# Fitting a Minibinder to Phage Tail Protein E

A surface that mixes oily side chains with exposed backbone poses two chemical problems: a binder must cover the nonpolar parts, and it must replace the hydrogen bonds to water that buried polar groups give up. The site on phage tail protein E from Desulfovibrio was such a surface, with helices bearing leucine, isoleucine and phenylalanine bordered by serine-containing loops.

Target sequence: MEPIVIKLTVPLTHGAETITELRITRRPTAGDLRGVKISELTFDDIITVASRLVALPPSVLNTMDLSDFTELSGVIGAFFGSGQPTGMTL

Starting minibinder, 91 residues: MTFEEARELVKKVDLQNVEKAEELMNNIDSIMDEAIAKDDEKLMKKVLRLAKKLAKLVAEANEGIEVLFFQYKKQGFKLKYMVWKERKANQ

Structure prediction before any mutation:
């Protein structure tokens, strides 16, 4: 699939790296949902799924600006709808 | 779409037609964005309640992964409201 790119308004730090964007390069699998309560989704569940899709630890994602996390959550949510998410622009 | 139109549609939506329910949830999301742009907290709260109601109705009528879209969108509305509140508190 075409990568979905989320440009961060507040860059993240992972080790020595400064991360200015997140890339989702694959669709979620059943394994990405392991441990997630579908009927009672929590913020921790959203972080868990996001961590698996963008290949960053939860500890890094927990430092995201809430507005960036909101955009990420929406992109992930769209994977579970009838249509597929398309690339997003800022 | 107005909030009143969205509220009436939630009452009538065929909860087994997941595609139509998803379309409605996305329209409700657009209303949330408008409310945020206008700093209309009363409308934000109404929209959040409506999104929670639709997500609940879908979850009661369906099972499996199709419910997840609505759960994610519900959390998205909560995040949007929290972001707005935080920014207002810092003004």
């Amino acid at each position: 699939m075409e990568p979905i790119v989320i440009k961060l308004t507040v860059p993240l730090t992972h080790g020595a790296e400064t991360i200015t964007e997140l890339r989702i390069t694959r669709r979620p699998t059943a394994g990405d949902l392991r441990g997630v309560k579908i009927s009672e989704l929590t913020f921790d569940d959203i972080i868990t799924v996001a961590s698996r899709l963008v290949a960053l630890p939860p500890s890094v994602l927990n430092t995201m600006d809430l507005s960036d996390f909101t955009e990420l959550s929406g992109v992930i949510g769209a994977f579970f709808g009838s249509g597929q998410p398309t690339g997003m622009t800022l | 779409m107005t909030f009143e139109e969205a509220r009436e549609l939630v009452k009538k939506v065929d909860l087994q037609n997941v595609e139509k329910a998803e379309e409605l949830m996305n329209n409700i999301d657009s209303i949330m964005d408008e409310a945020i742009a206008k700093d209309d907290e009363k409308l934000m709260k109404k929209v959040l309640r409506l999104a929670k109601k639709l997500a609940k109705l879908v979850a009661e009528a369906n099972e499996g992964i199709e419910v997840l879209f609505f759960q994610y969108k519900k959390q998205g509305f909560k995040l949007k409201y929290m972001v707005w509140k935080e920014r207002k508190a810092n003004q």

All structures and binding outcomes here were predicted by computation, and none was measured.

The starting design laid helix 4 across the site, from binder I65 near target L33 to binder V83 near target L66, while binder E22 on helix 2 reached target S82. Each mutant was made from, and compared with, the parent sequence, meaning the best design up to that point.

## The middle of helix 4

Predicted affinity for the Q75L mutant rose sharply. Binder Q75 had hydrogen-bonded to the backbone of target L41 and rested against target F43 and I46. Leucine gave up the bond but lay against all three, as well as T42, while binder Q71 took up a bond to the L41 backbone. Fuller nonpolar burial, with the backbone still satisfied, may explain the gain. Q75L was carried forward into the parent sequence.

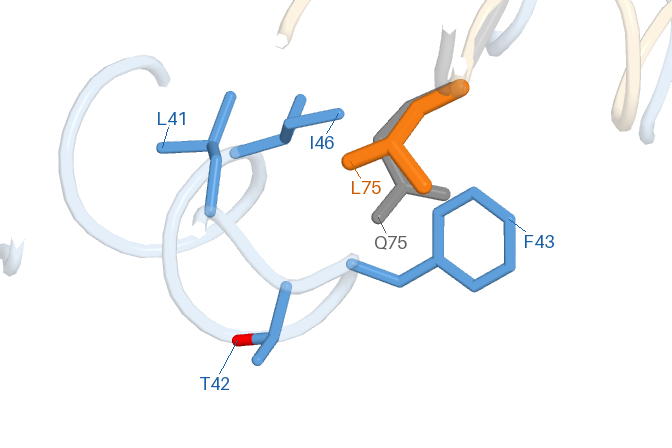
Q75L beside target L41, T42, F43 and I46, with the old side chain gray, the new one orange and target residues blue, as in all the close-ups. Dashes in these pictures mark polar contacts in a single prediction; the text follows the consensus of the predictions, so the two can differ.

Relative to the parent sequence, L68V with Q71T greatly weakened the predicted association. Binder L68 had covered target L33, I38 and F80, and binder Q71 had bonded to the backbone of target S39 and L41. No reliable bound arrangement emerged. Both replacements were shorter and β-branched, so lost reach or a less stable helix was plausible, but neither mutation could be blamed individually.

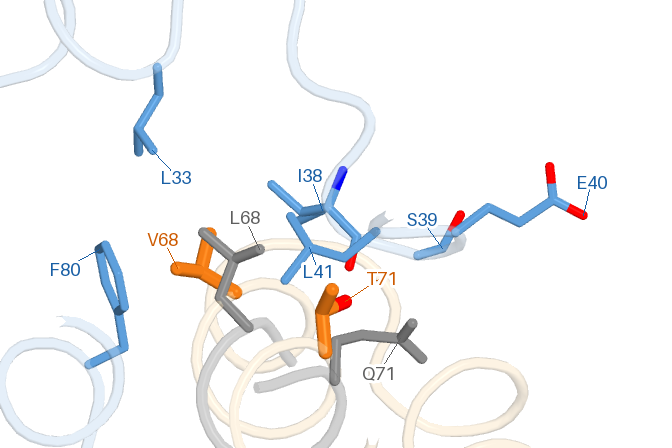
L68V and Q71T, overlaid on the parent's pose, with target L33, I38, S39, L41 and F80.

## The C-terminal part of helix 4

Given L79N, the mutant was expected to fall far short of the parent sequence in binding. Binder L79 had nestled against target F43, F69 and T70, a largely nonpolar patch. Asparagine has a similar branched outline but ends in an amide, which is costly to remove from water. The mutant could not be placed on the target with confidence.

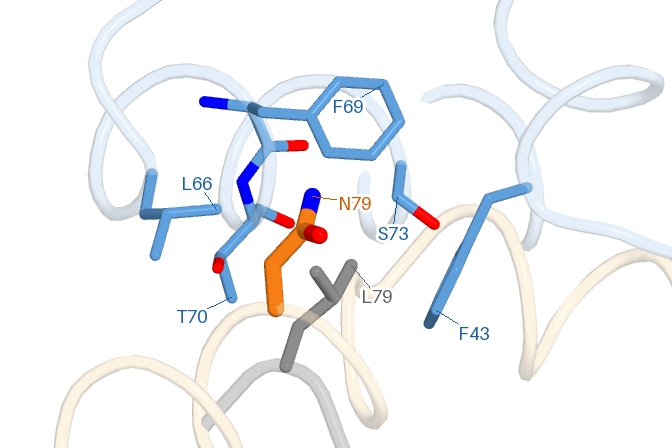
L79N, overlaid on the parent's pose, with target F43, L66, F69, T70 and S73.

Against the target, the L79Q mutant was predicted to perform much worse than the parent sequence. Glutamine still touched target F43 and F69 and formed a hydrogen bond to S73, but it lost T70, and binder A59 parted from target S39. The new bond apparently did not repay the cost of putting an amide against aromatic rings.

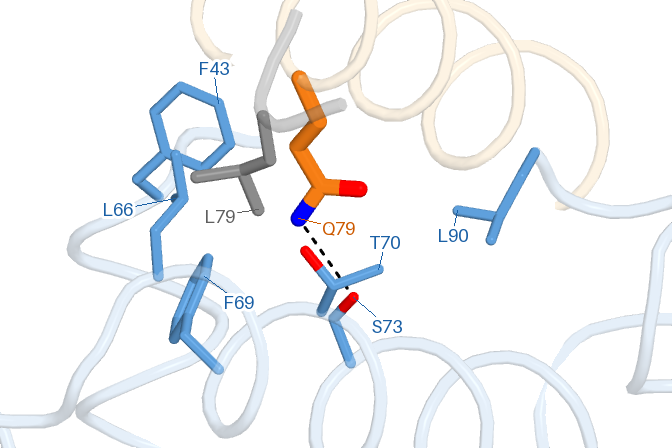
L79Q among target F43, L66, F69, T70 and S73.

For L79Y, the likely result was much poorer binding. Tyrosine kept leucine's partners and also reached target L66, yet binder L75 lost target T42 and F43, and binder K78 lost F43. The larger ring probably disturbed the neighboring fit. Together, these substitutions suggested that position 79 needed both nonpolar character and moderate size.

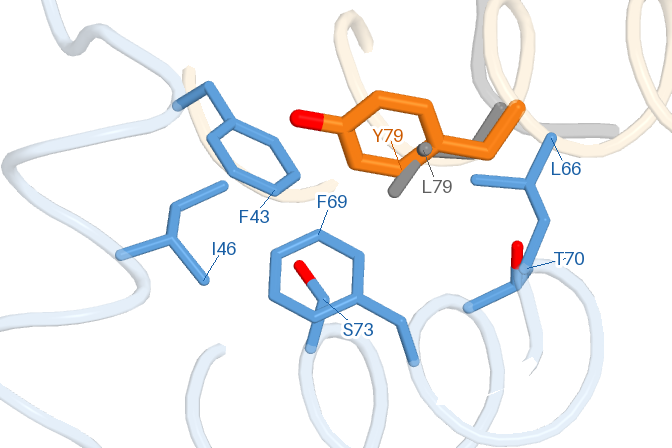
L79Y among target F43, I46, L66, F69, T70 and S73.

Introducing L79S and M82F into the binder lowered its predicted affinity steeply. A small, polar serine replaced the leucine on target F43, F69 and T70, and a rigid ring replaced the flexible methionine on target L66. No dependable complex was obtained. Losing the leucine might have been enough, given the earlier mutants, so the effect of M82F remained unknown.

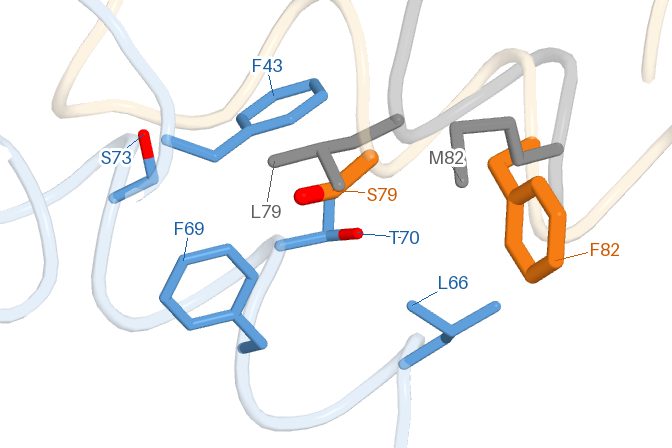
L79S and M82F, overlaid on the parent's pose, with target F43, L66, F69, T70 and S73.

Predicted affinity for the K80L mutant dropped sharply. Binder K80 had only grazed target T70, yet the leucine version had no well-defined position on the target. The contacts did not explain so large an effect, although a charged side chain may suit an interface edge where water remains close.

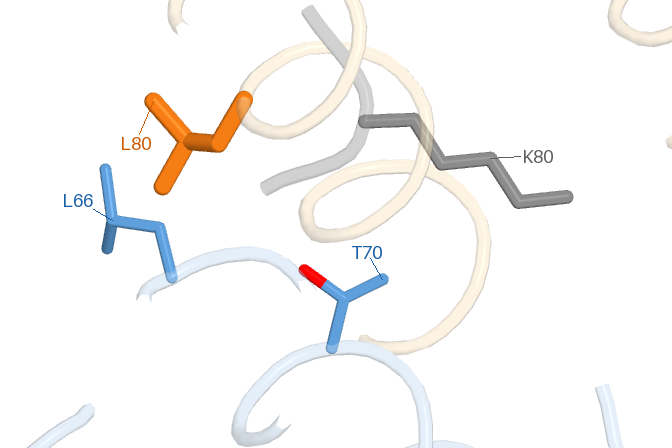
K80L, overlaid on the parent's pose, near target L66 and T70.

Compared with the parent sequence, R87L severely weakened the modelled association. Binder R87, near the end of helix 4, had made only glancing contact with target S67, and the mutant gave no trustworthy complex. Again the contacts offered no clear cause, but another exchange of positive charge for leucine at the rim had fared badly.

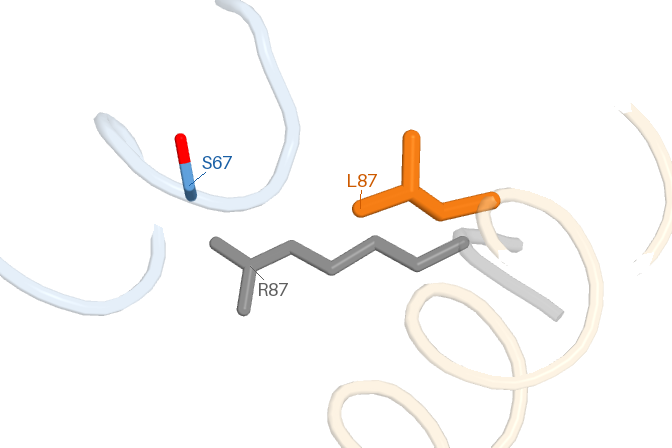
R87L, overlaid on the parent's pose, near target S67.

## The target's loops and the surface between them

With Q71F, the binder was expected to fall well below the parent sequence in affinity. The amide of binder Q71 had hydrogen-bonded to the backbone of target S39 and L41. A phenyl ring cannot make those bonds and needs more room, and either problem could account for the absence of a convincing bound arrangement.

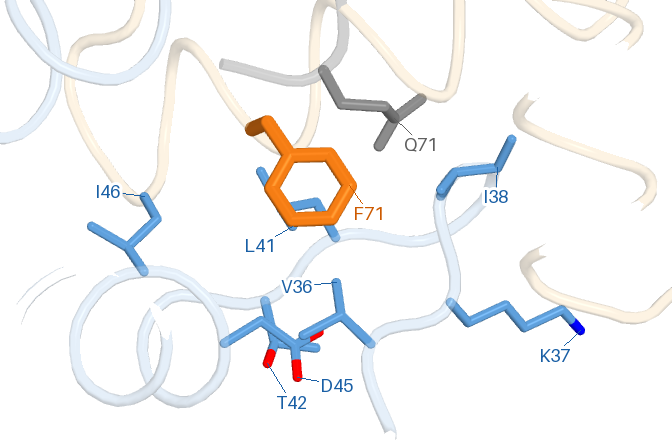
Q71F, overlaid on the parent's pose, with target V36, K37, I38, L41, T42, D45 and I46.

The E19L mutant performed far worse against the target than the parent sequence in the prediction. Binder E19, on helix 2, had just brushed target S82, and with leucine there the placement of the binder became uncertain. That faint contact left the loss unexplained, though the loop's serine offered leucine little nonpolar surface.

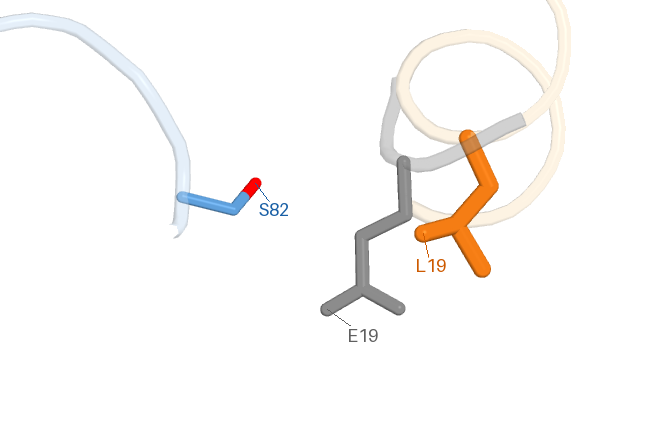
E19L, overlaid on the parent's pose, near target S82.

For Y72F with V83E, the likely result was little change in binding. At binder position 72, phenylalanine kept tyrosine's contacts with target L41, I46, I76, G77 and F80, losing only S73. At position 83, glutamate retained valine's contacts with target L66 and S67 and added a hydrogen bond to T70. The ring seemed to matter more than its hydroxyl, although opposing effects could have cancelled. Neither mutation was kept.

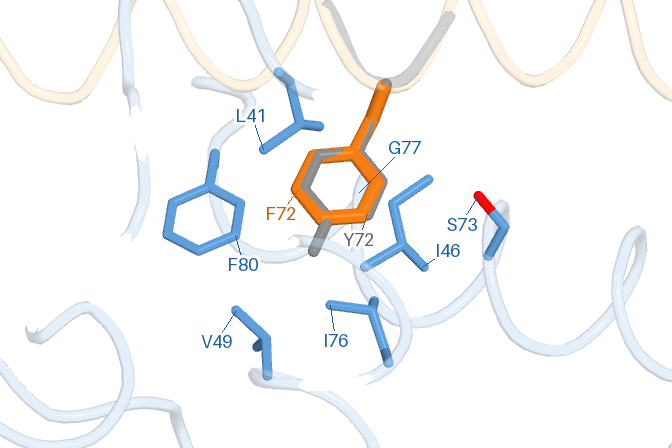
Y72F among target L41, I46, V49, S73, I76, G77 and F80.

Introducing E22Q into the binder raised its predicted affinity. Like glutamate, glutamine touched target G81 and hydrogen-bonded to both the backbone and side chain of S82, though it no longer packed against that serine. With no new contact to credit, one possible explanation was that a neutral amide costs less to shield from water than a carboxylate. E22Q joined Q75L in the parent sequence.

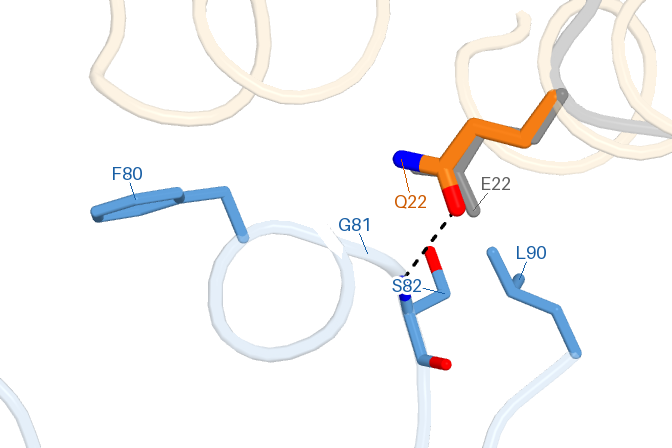
E22Q beside target F80, G81 and S82.

Predicted affinity for the Q71M mutant fell steeply, and no credible complex was found. Methionine resembles glutamine in length and flexibility but lacks the amide that had bonded to the backbone of target S39 and L41. Bulk alone was therefore an unlikely explanation at binder position 71. Threonine, phenylalanine and methionine all lacked a polar group with glutamine's reach.

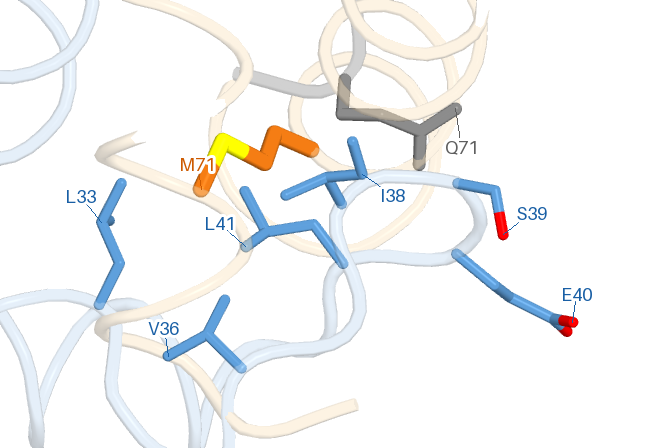
Q71M, overlaid on the parent's pose, with target L33, V36, I38, S39, E40 and L41.

## The length of the helix 4 face

Relative to the parent sequence, L75Q with G76T strengthened the predicted association. The restored binder Q75 gave up target T42, kept F43 and I46, and bonded again to the L41 backbone. Binder G76 had scarcely reached target T70, whereas threonine hydrogen-bonded to target S73. Binder V67 also gained contact with target I38, and binder M82 with target F43.

Both mutations entered the parent sequence. Because leucine had been strongly preferred at position 75 when glycine stood beside it, the best choice there may depend on its neighbors. Threonine was never tested without the return to glutamine, so the gain belonged to the pair.

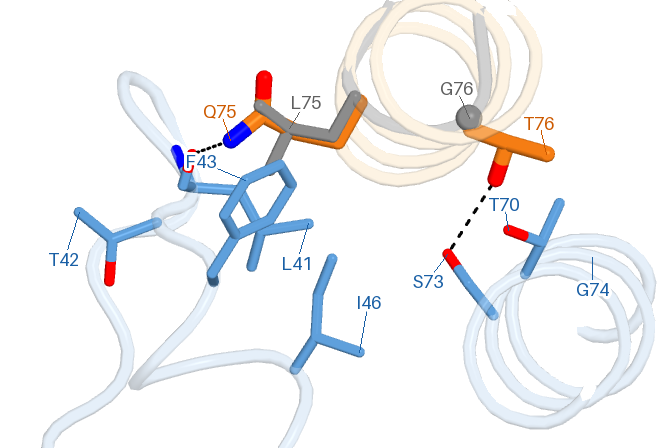
L75Q and G76T with target L41, T42, F43, I46, T70 and S73.

Given Q22E and I65M, the mutant was expected to roughly equal the parent sequence in binding. Glutamate at binder position 22 kept the bonds to target S82 and packed against it again. Methionine at position 65 held target L33 but lost isoleucine's contact with F80. Either the mutations offset each other or glutamine's earlier advantage mattered less in this background. The parent sequence was retained.

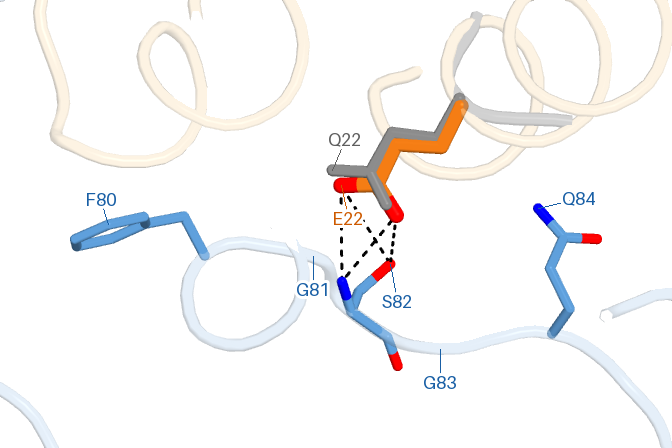
Q22E beside target F80, G81, S82, G83 and Q84.

Against the target, the F69M mutant was predicted to perform much worse than the parent sequence. Binder F69 had lain on target F80 and G81, and methionine touched the same residues, so the contacts alone did not explain the drop. A flat, rigid ring may cover an aromatic neighbor and exposed glycine backbone better than a flexible chain does.

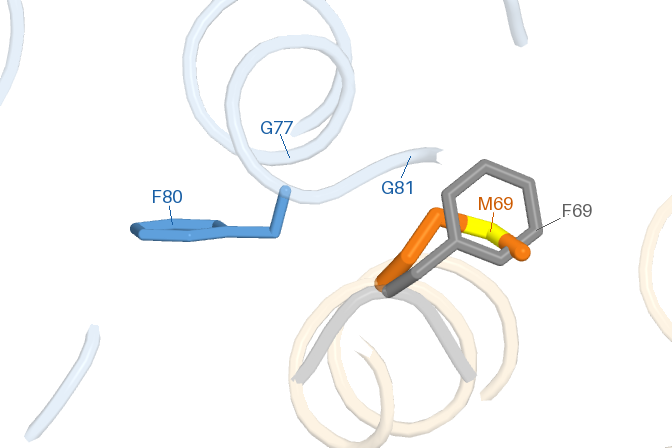
Binder F69M against target G77, F80 and G81.

For E86Q, the likely result was essentially unchanged binding. Binder position 86 made only marginal contact with target L66, whether as glutamate or glutamine. Removing this peripheral charge while keeping a polar side chain seemed to matter little, and the mutation was not adopted.

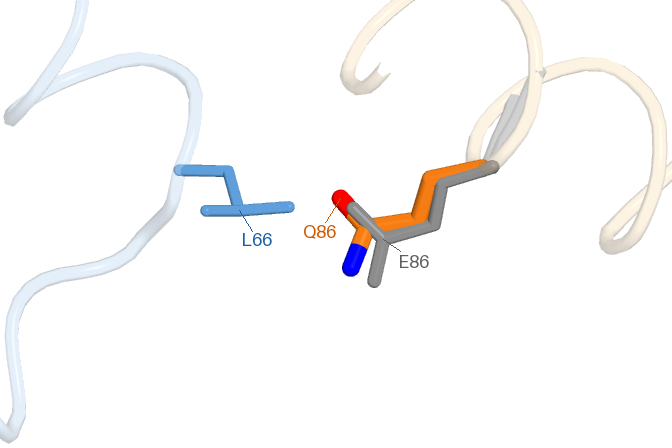
E86Q near target L66.

## The whole interface

The best design overall differed from the start by E22Q and G76T, position 75 having returned to glutamine. It was predicted to bind far better than the starting design, and its interface was modelled with confidence.

Final sequence: MTFEEARELVKKVDLQNVEKAQELMNNIDSIMDEAIAKDDEKLMKKVLRLAKKLAKLVAEANEGIEVLFFQYKKQTFKLKYMVWKERKANQ

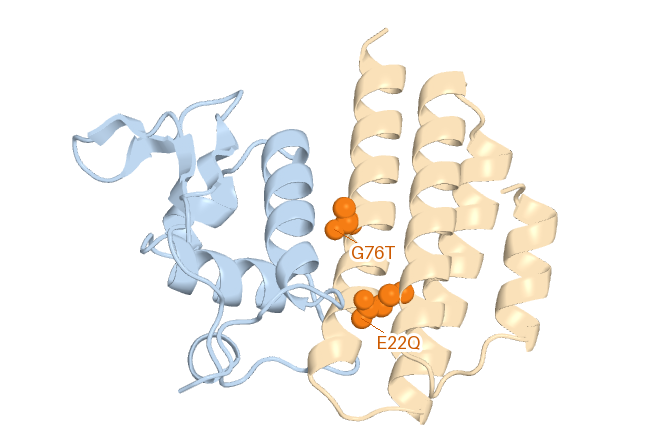
The final complex, with the target pale blue, the binder pale orange and the side chains that differ from the start shown as orange spheres.

On this target, the predictions favored a helix with closely fitted nonpolar side chains. Binder L79 suited the patch of target F43, F69 and T70, where polar and bulkier replacements fared poorly. Binder position 69 preferred phenylalanine to methionine over target F80 and G81. An aromatic ring at binder position 72 spanned target L41, I46, I76 and F80, while binder L68 covered target L33, I38 and F80, although neither position was changed on its own.

The predictions also favored well-placed, neutral hydrogen-bonding groups: binder Q71 for the backbone of target S39 and L41, Q22 for target S82 (a preference less clear in the later background), and Q75 together with T76 for the target's L41 backbone and S73. Leucine at position 75 was favored when position 76 was glycine. The changes to avoid were removing the amide at binder position 71, replacing L79, exchanging the ring of binder F69 for a flexible chain, and putting leucine in place of the charged rim residues E19, K80 and R87, however little they appeared to touch the target.